Student: The target is a lyase, possibly one domain of the full enzyme, and the binder is a 65-residue minibinder.
Target sequence: MDPIGLTVGPDQALWVAELSGDRIDRVALDGTVGHHPVSRGVGAQGIVAAADGKLWFTESRASRVGRLDPASGQVQEDAVATGAWPDQIAAGQDGSVWVSEYNSDRMGRVM
Starting binder: SLEFNFDFLVGDDEPVSKERAVSVMFRIADRLEEYRNDPNVTLEEFMRIEREAVEYVLRLIKRLQ

The predicted pose of the binder on its target:
């Protein structure tokens, strides 16, 4: 089962990670829809708003996490050490970002 | 069991304004956050309803374009 993510960002817009894996959609309160490309074929899945004001998402097939700056639309991608298939992503109350891998109860900190 | 069948959803064939569609999407997001924080909702239940919610929201986004 492939996880899919949806969250309200720090910009008060809705952010949706598409299972097809090559973009993230944004829906503004006024109904404006934006499409933000990510690296092709990476399997963008879980998404969360973090305390750094960015959207963090998993790229399951690529063993990476991405972060999107909602103000600029820029995407930065980094390798993770949690395993081959990062799955769930969560923001901690202390501003940290954590990732699990598929079929694991273990969380690894990525920020 | 927990189901994705909220009373505020718009049917696939039901006409919907952009304003209402956006409102529905944000209400879905609020409901998912409630479930994420609900200790009686298992991780498996949450992941299933979140998947259904995202699929619904993506269909609704398509209707806005």
């Amino acid at each position: 089962m492939d996880p899919i993510g949806l969250t309200v960002g720090p910009d008060q817009a809705l952010w949706v990670a598409e299972l097809s894996g090559d973009r993230i959609d944004r829906v503004a309160l006024d109904g404006t829809v934006g499409h933000h490309p990510v690296s092709r074929g990476v399997g963008a899945q879980g998404i969360v708003a973090a305390a750094d004001g960015k959207l963090w998402f998993t790229e399951s097939r690529a063993s990476r996490v991405g972060r999107l700056d909602p103000a600029s639309g820029q995407v930065q991608e980094d390798a993770v050490a949690t395993g081959a298939w990062p799955d769930q992503i969560a923001a901690g109350q202390d501003g940290s970002v954590w990732v699990s891998e598929y079929n694991s109860d273990r969380m690894g900190r990525v920020m | 069991s927990l189901e994705f069948n909220f009373d505020f959803l718009v049917g696939d064939d039901e006409p919907v304004s952009k304003e209402r569609a956006v409102s529905v999407m944000f209400r879905i997001a609020d409901r998912l956050e409630e479930y994420r924080n609900d200790p009686n909702v298992t991780l498996e239940e949450f992941m299933r309803i979140e998947r259904e919610a995202v699929e619904y929201v993506l269909r609704l986004i398509k209707r806005l374009q």
What does the site look like?

Tutor: It is a patch of β-strands edged by loops. The strands offer greasy residues such as the target's L6, V8, L14, V16, V27 and V33, while the loops add I4, L19 and L29 along with two acids, D2 and E18. The binder lays two helices across it. All structures and binding changes discussed here are a computational model's predictions, not observations.

Student: Round one is L58->F. Binder L58, on helix 2, rests against the target's V16 and E18. Does the mutation make the binder less sticky?

Tutor: Yes, less sticky, by prediction. F58 still touches E18 but loses V16, and binder R51 lets go of the target's I4. The larger ring probably fits this spot less well than leucine. The starting design stays the working design.

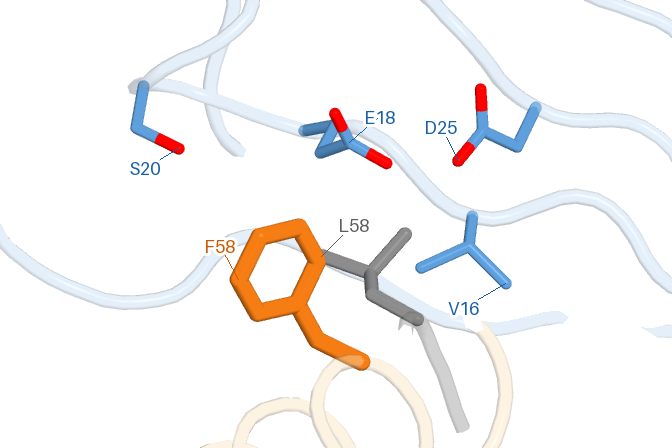
Close-up of L58->F near target V16, E18, S20 and D25, with the old side chain gray, the new one orange and the target blue. Dashes in these pictures mark polar contacts in a single prediction; the text counts only contacts that most of the models share.

Student: Round two tries L58->Y at the same place, where L58 covers V16 and E18. Does it hurt binding?

Tutor: Binding is predicted to suffer, so L58 stays. Y58 gains a hydrogen bond to the target's E18 and keeps touching it, but V16 is again uncovered. The new bond apparently doesn't repay that lost greasy contact.

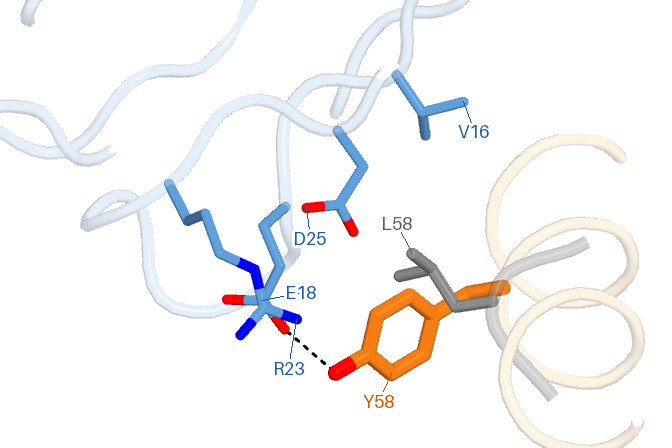
Close-up of L58->Y with target V16, E18, R23 and D25.

Student: Round three pairs two helix 1 mutations, V22->K/R36->E. V22 sits on the target's L29, and R36 only grazes L6. Can the variant out-bind the working design?

Tutor: No, it is expected to fall far short, and it is dropped. The model settles on no reliable placement, so there are no new contacts to read. A charged lysine facing greasy L29 is a plausible culprit, but the pair was not tested apart.

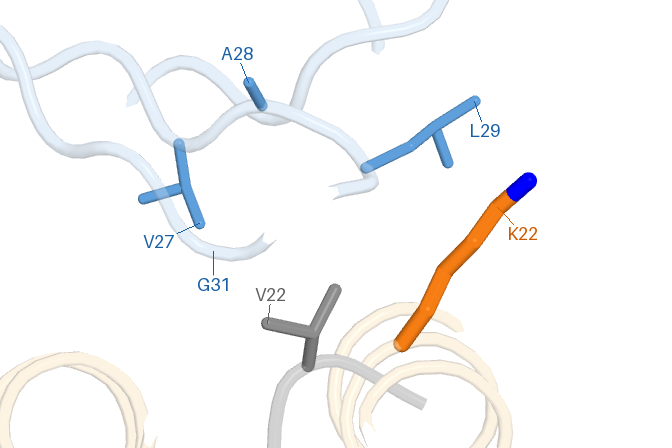
Close-up of V22->K with target V27, A28, L29 and G31.

Student: Round four is V57->A/L58->I on helix 2. V57 touches the target's L6, and L58 covers V16 and E18. Stickier or less sticky?

Tutor: Much less sticky, the model predicts, and the working design is unchanged. Again no trustworthy placement emerges. Alanine offers less greasy surface than valine, which may matter against L6, though the two mutations can't be separated.

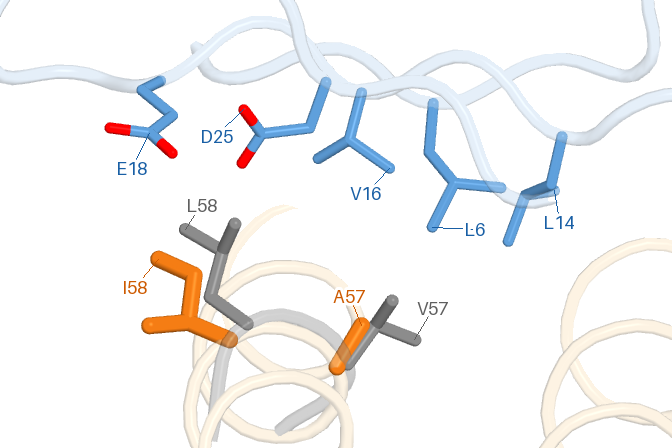
V57->A/L58->I laid onto the earlier design's pose, with target L6, L14, V16, E18 and D25.

Student: Round five is E55->N, also on helix 2. E55 hardly reaches the target's I4. Does changing it hurt?

Tutor: It is predicted to be essentially neutral, and it isn't carried forward. N55 has no lasting contact, while binder L64 picks up the target's V33. The old side chain did little here, so there was probably little to lose.

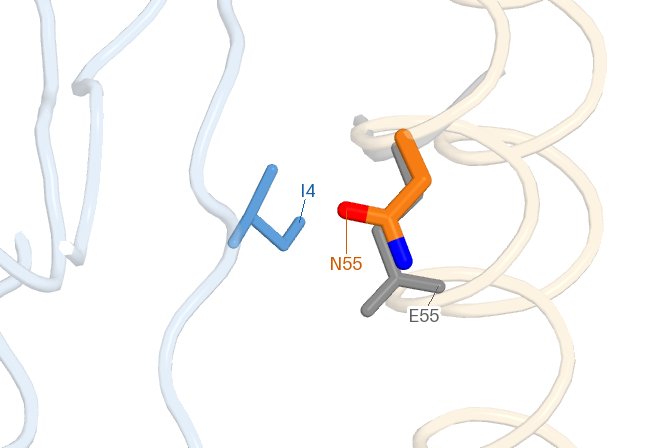
Close-up of E55->N with target I4.

Student: Round six is F26->I on helix 1. F26 reaches the target's V8, Q12, A13, L14 and L29. Can isoleucine out-bind it?

Tutor: No, it is predicted to do far worse, so F26 stays. I26 holds only L14, and binder R51 loses I4. This mutation is alone, so the loss is its own: isoleucine is likely too small to span what the phenyl ring covers.

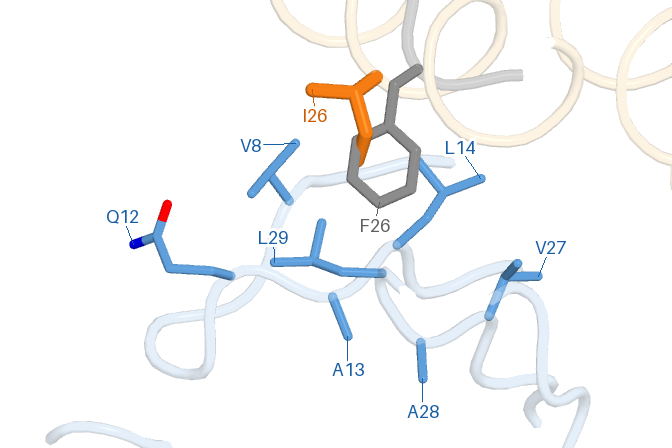
Close-up of F26->I with target V8, Q12, A13, L14, V27, A28 and L29.

Student: Round seven is L43->R/L58->E on helix 2. L43 touches the target's Q88, and L58 still covers V16 and E18. Does the pair make the binder less sticky?

Tutor: No, it is predicted to be stickier, and both mutations enter the working design. R43 forms a salt bridge with the target's D2. E58 sits awkwardly near E18, a like charge, yet its side chain hydrogen-bonds to the backbone of L19. Binder F46 now meets D2 and I4, and R36 meets I4, while R51 and V54 leave I4 and F26 leaves Q12. The opposite charges of R43 and D2 may drive the gain, but the pair shares the credit.

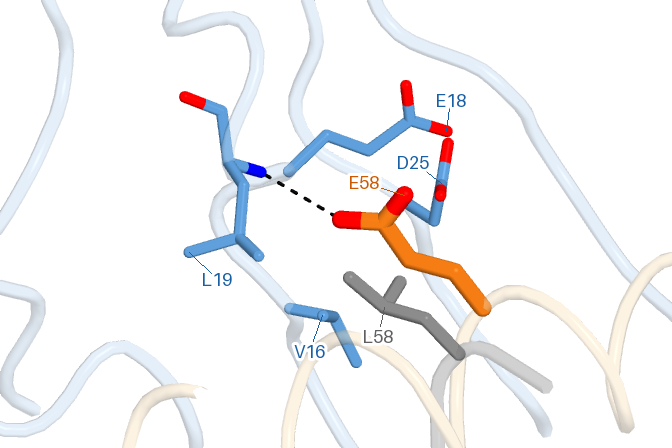
Close-up of L58->E with target V16, E18, L19 and D25.

Student: Round eight is V22->L/F46->D. V22, on helix 1, touches the target's L29; F46, on helix 2, touches D2 and I4. Does this hurt binding?

Tutor: Yes, the prediction is worse, and neither mutation is kept. L22 shifts to the target's G31, D46 holds nothing steadily, and binder R43 loses its salt bridge with D2. Binder M25 also leaves V27. An acid placed near acidic D2 is a likely problem, though V22->L may contribute.

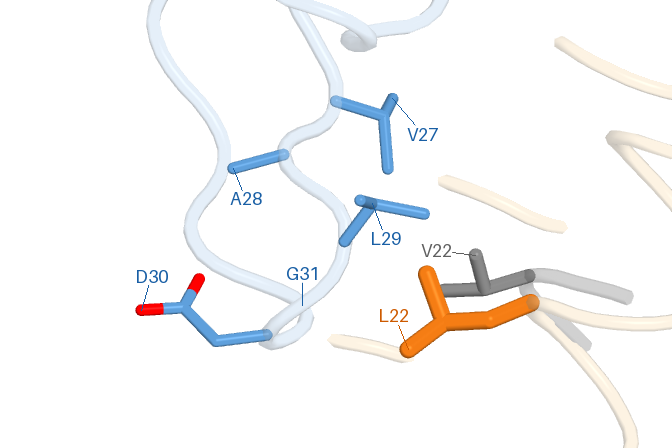
Close-up of V22->L with target V27, A28, L29, D30 and G31.

Student: Round nine is E50->Q on helix 2. E50 touches the target's I4, and its side chain hydrogen-bonds to the backbone of G5. Can glutamine out-bind it?

Tutor: Yes, it is predicted to, and Q50 joins the working design. It keeps the bond to G5 but not its own contact with I4. Nearby, binder L32 gains I4, M47 gains P3 and V54 gains G5. Glutamine is about the same size without the negative charge, which may suit a site that already holds the acidic D2.

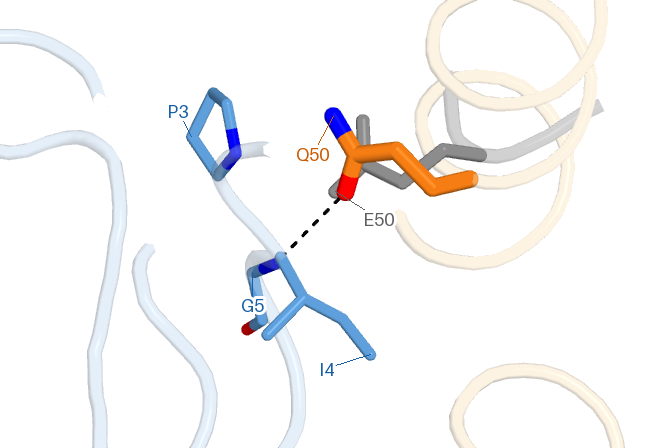
Close-up of E50->Q with target P3, I4 and G5.

Student: Round ten is F46->Y/R51->A on helix 2. F46 touches the target's D2 and I4, and R51 lies along L19. Stickier or less sticky?

Tutor: Less sticky, by prediction, so both old residues stay. Y46 makes no steady contact, and A51 scarcely reaches L19. Alanine is probably too short to replace arginine there, but this round alone can't divide the blame.

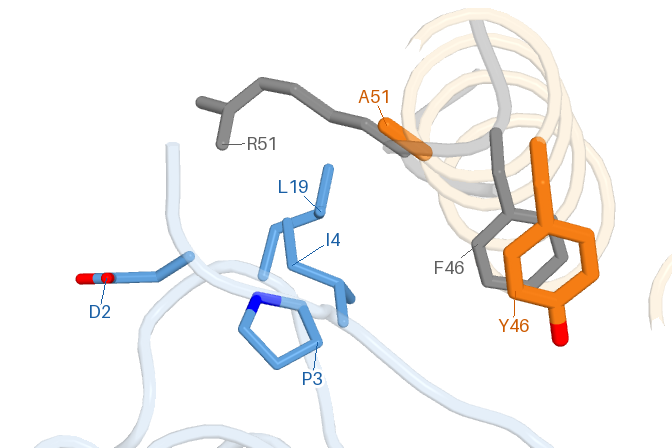
Close-up of F46->Y/R51->A with target D2, P3, I4 and L19.

Student: Round eleven is M25->Y/R43->Y. M25, on helix 1, covers the target's L14 and V27; R43, on helix 2, has salt bridges with D2 and D87. Does the pair hurt?

Tutor: Yes, binding is predicted to suffer badly, and the pair is dropped. The model finds no dependable placement. Tyrosine lacks the positive charge needed to pair with those two acids, a likely part of the loss, with M25->Y an unseparated partner.

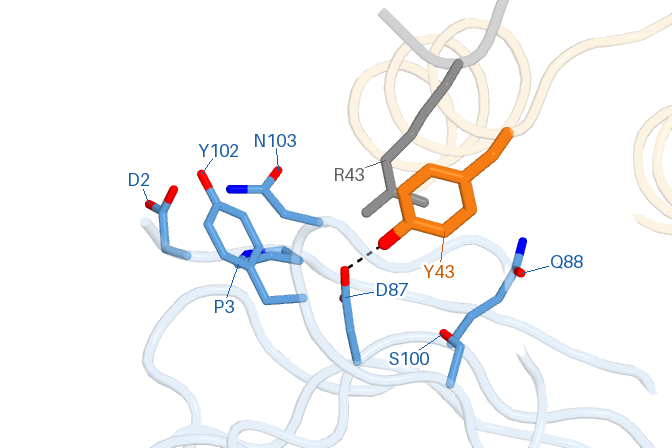
Close-up of R43->Y with target D2, P3, D87, Q88, S100, Y102 and N103.

Student: Round twelve is I61->R/L64->V, near the end of helix 2. I61 lies on the target's V27 and V33, and L64 on V33. Can it out-bind the working design?

Tutor: No, it is predicted to fall far short and is not kept. No placement is reliable enough to read. Putting a charge among greasy valines is the likelier fault, though L64->V also trims a contact.

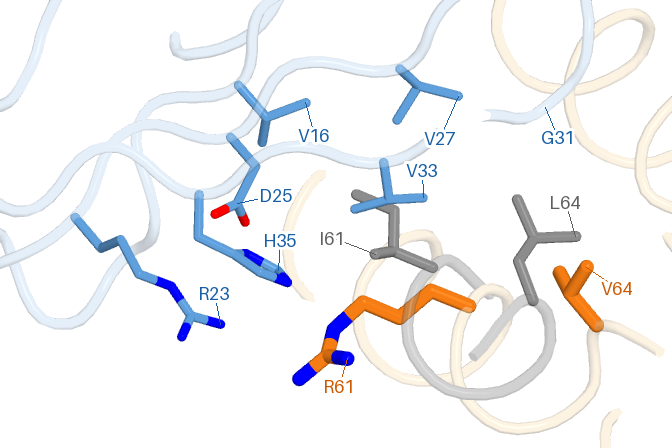
I61->R/L64->V laid onto the earlier design's pose, with target V16, R23, D25, V27, G31, V33 and H35.

Student: Round thirteen is K18->Y/M25->L on helix 1. K18 rests on the target's G31, and M25 on L14 and V27. Is the binder less sticky?

Tutor: Much less sticky, the model predicts, so K18 and M25 remain. Without a confident placement, the contacts don't explain why. Leucine is greasy like methionine, so polarity at position 25 is no ready answer, and the pair was not split.

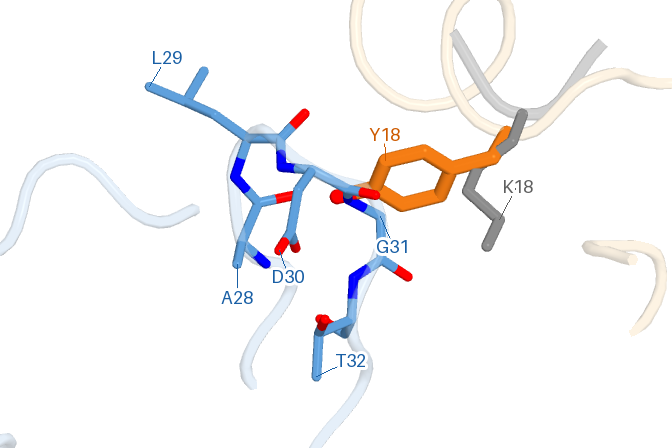
K18->Y laid onto the earlier design's pose, with target A28, L29, D30, G31 and T32.

Student: Round fourteen is A29->L/E55->R. A29, on helix 1, just brushes the target's V8 and L14; E55, on helix 2, now touches L19. Does it hurt?

Tutor: No, it is predicted to help, and both mutations join the working design. L29 reaches the target's L6 and T7, and R55 stays on L19. Binder R36 gains D2, Q50 gains I4, and V57 trades L6 for V16, while F26 loses A13 and L32 loses L6. Leucine's larger greasy surface plausibly helps, but E55->R may share in the gain.

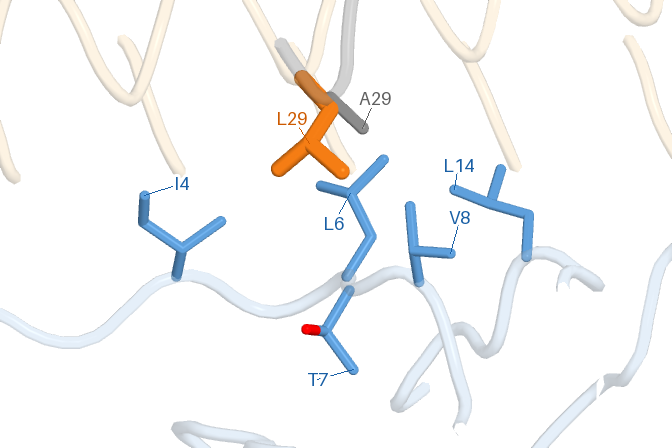
Close-up of A29->L with target I4, L6, T7, V8 and L14.

Student: Round fifteen is E33->W/F46->W. E33, on helix 1, hardly meets the target's I4; F46, on helix 2, touches D2 and I4. Can two tryptophans out-bind the working design?

Tutor: No, they are predicted to be far worse, and neither is kept. The model gives no firm placement. Two such bulky side chains may crowd the site, but which one does the damage is unknown.

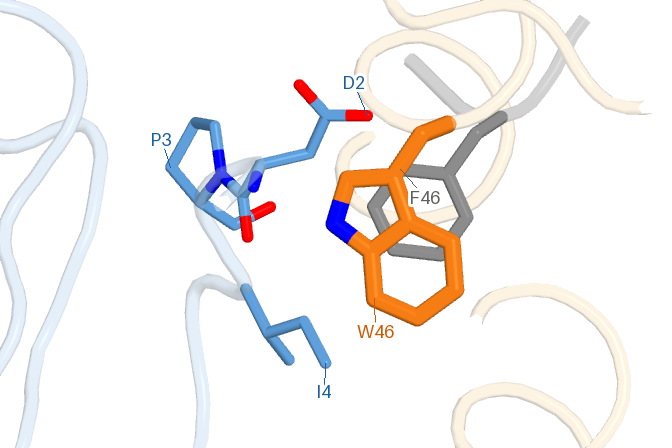
F46->W laid onto the earlier design's pose, with target D2, P3 and I4.

Student: Round sixteen is R36->H/Q50->E. R36, on helix 1, touches the target's M1, D2 and I4 and hydrogen-bonds through its side chain to the D2 backbone. Q50, on helix 2, touches I4 and bonds to the G5 backbone. Stickier or not?

Tutor: Far less sticky, by prediction, and the working design stands. No placement can be trusted. Q50->E restores the charge whose removal helped in round nine, and histidine is shorter than arginine; either could contribute.

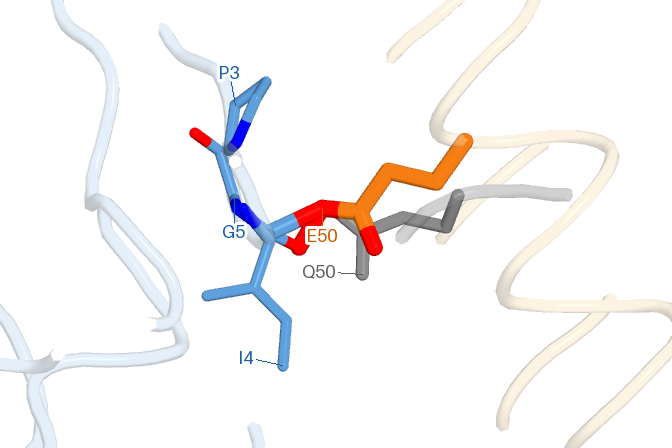
Close-up of Q50->E with target P3, I4 and G5.

Student: Round seventeen is L32->I on helix 1, where L32 touches the target's I4. Does it hurt binding?

Tutor: It is predicted to be neutral, so L32 stays. I32 keeps I4, although binder V57 loses V16. The two side chains are equally greasy and alike in size, which probably explains the tie.

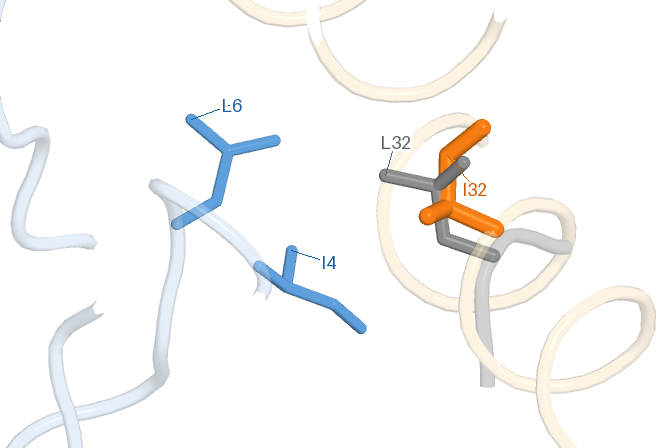
Close-up of L32->I with target I4 and L6.

Student: Round eighteen is R43->N/V54->Y on helix 2. R43 bridges to the target's D2 and D87, and V54 touches G5 and L19. Can it out-bind the working design?

Tutor: No, it is predicted to fall far short, and both old residues stay. Y54 actually touches more: G5, L6, V16, A17 and L19, plus a hydrogen bond to the A17 backbone. But N43 holds nothing steadily, binder M25 loses V27 and L32 loses I4. Losing arginine's charge opposite two acids likely costs more than Y54 brings, though the pair was not separated.

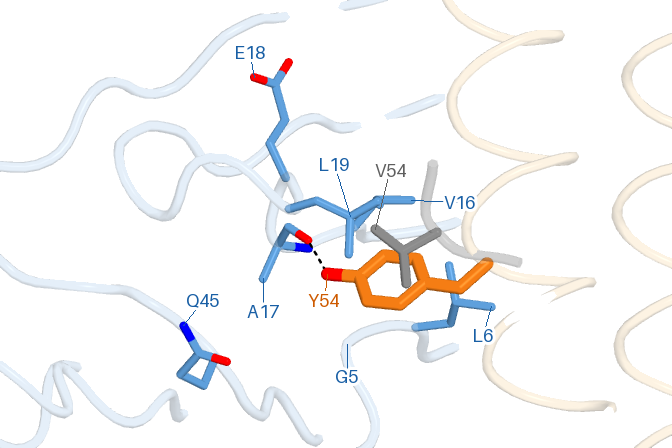
Close-up of V54->Y with target G5, L6, V16, A17, E18, L19 and Q45.

Student: Round nineteen is F46->Y by itself, with F46 on the target's D2 and I4. Is the binder less sticky?

Tutor: Equally sticky, by prediction, so F46 stays. Y46 keeps D2, swaps I4 for P3, and hydrogen-bonds to the P3 backbone, while binder L29 gains I4. The new polar contact may offset the lost greasy one. This also hints that R51->A did much of the harm in round ten, though the working design has changed since.

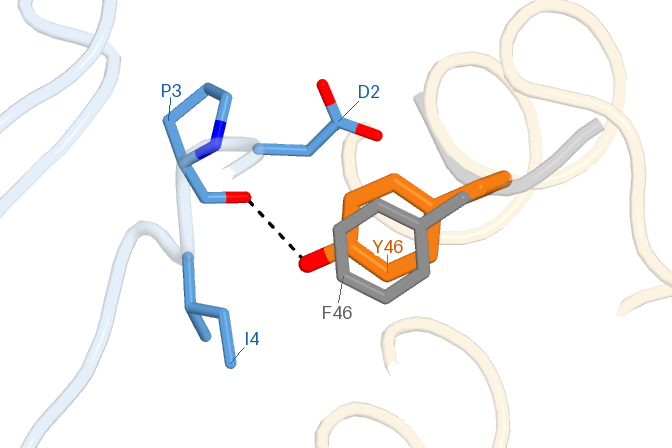
Close-up of F46->Y with target D2, P3 and I4.

Student: Which design is best overall, then?

Tutor: The working design from round fourteen, carrying A29->L, L43->R, E50->Q, E55->R and L58->E. It is predicted to bind far better than the start, with a confidently modelled interface.
Best design: SLEFNFDFLVGDDEPVSKERAVSVMFRILDRLEEYRNDPNVTREEFMRIQREAVRYVERLIKRLQ

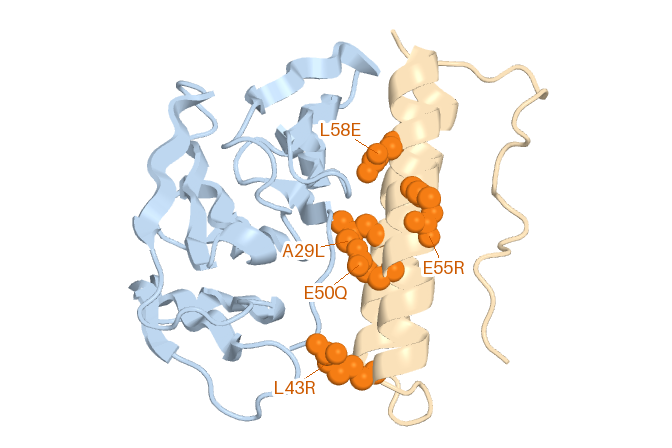
The whole final complex, with the target pale blue, the binder pale orange and the side chains that differ from the start shown as orange spheres.

Student: What does this target want from a binder?

Tutor: The predictions favor a greasy core with charge placed at its edge. On helix 1, F26 is the clearest case: it needs a broad aromatic side chain, since isoleucine alone loses badly. V22 and M25 sit on greasy target residues, and every replacement tried there lost, though always in a pair. Position 29 seems to like leucine, and 32 takes leucine or isoleucine. On helix 2, I61 and L64 cover V33, and a charge at 61 looks risky.

Near the target's D2, keep arginine at 43, where tyrosine and asparagine both sat in losing pairs, and at 36, where glutamate and histidine did too. Position 46 accepts phenylalanine or tyrosine; aspartate and tryptophan appeared only in losing pairs. At 50, neutral glutamine beats glutamate in a clean single test.

Position 58 disfavors aromatic rings. Glutamate is accepted there despite the target's nearby E18, but it was tested only alongside R43. Position 55 looks tolerant, with arginine arriving in a winning pair. Avoid judging by contacts alone: Y54 gained several in a variant predicted to be far worse.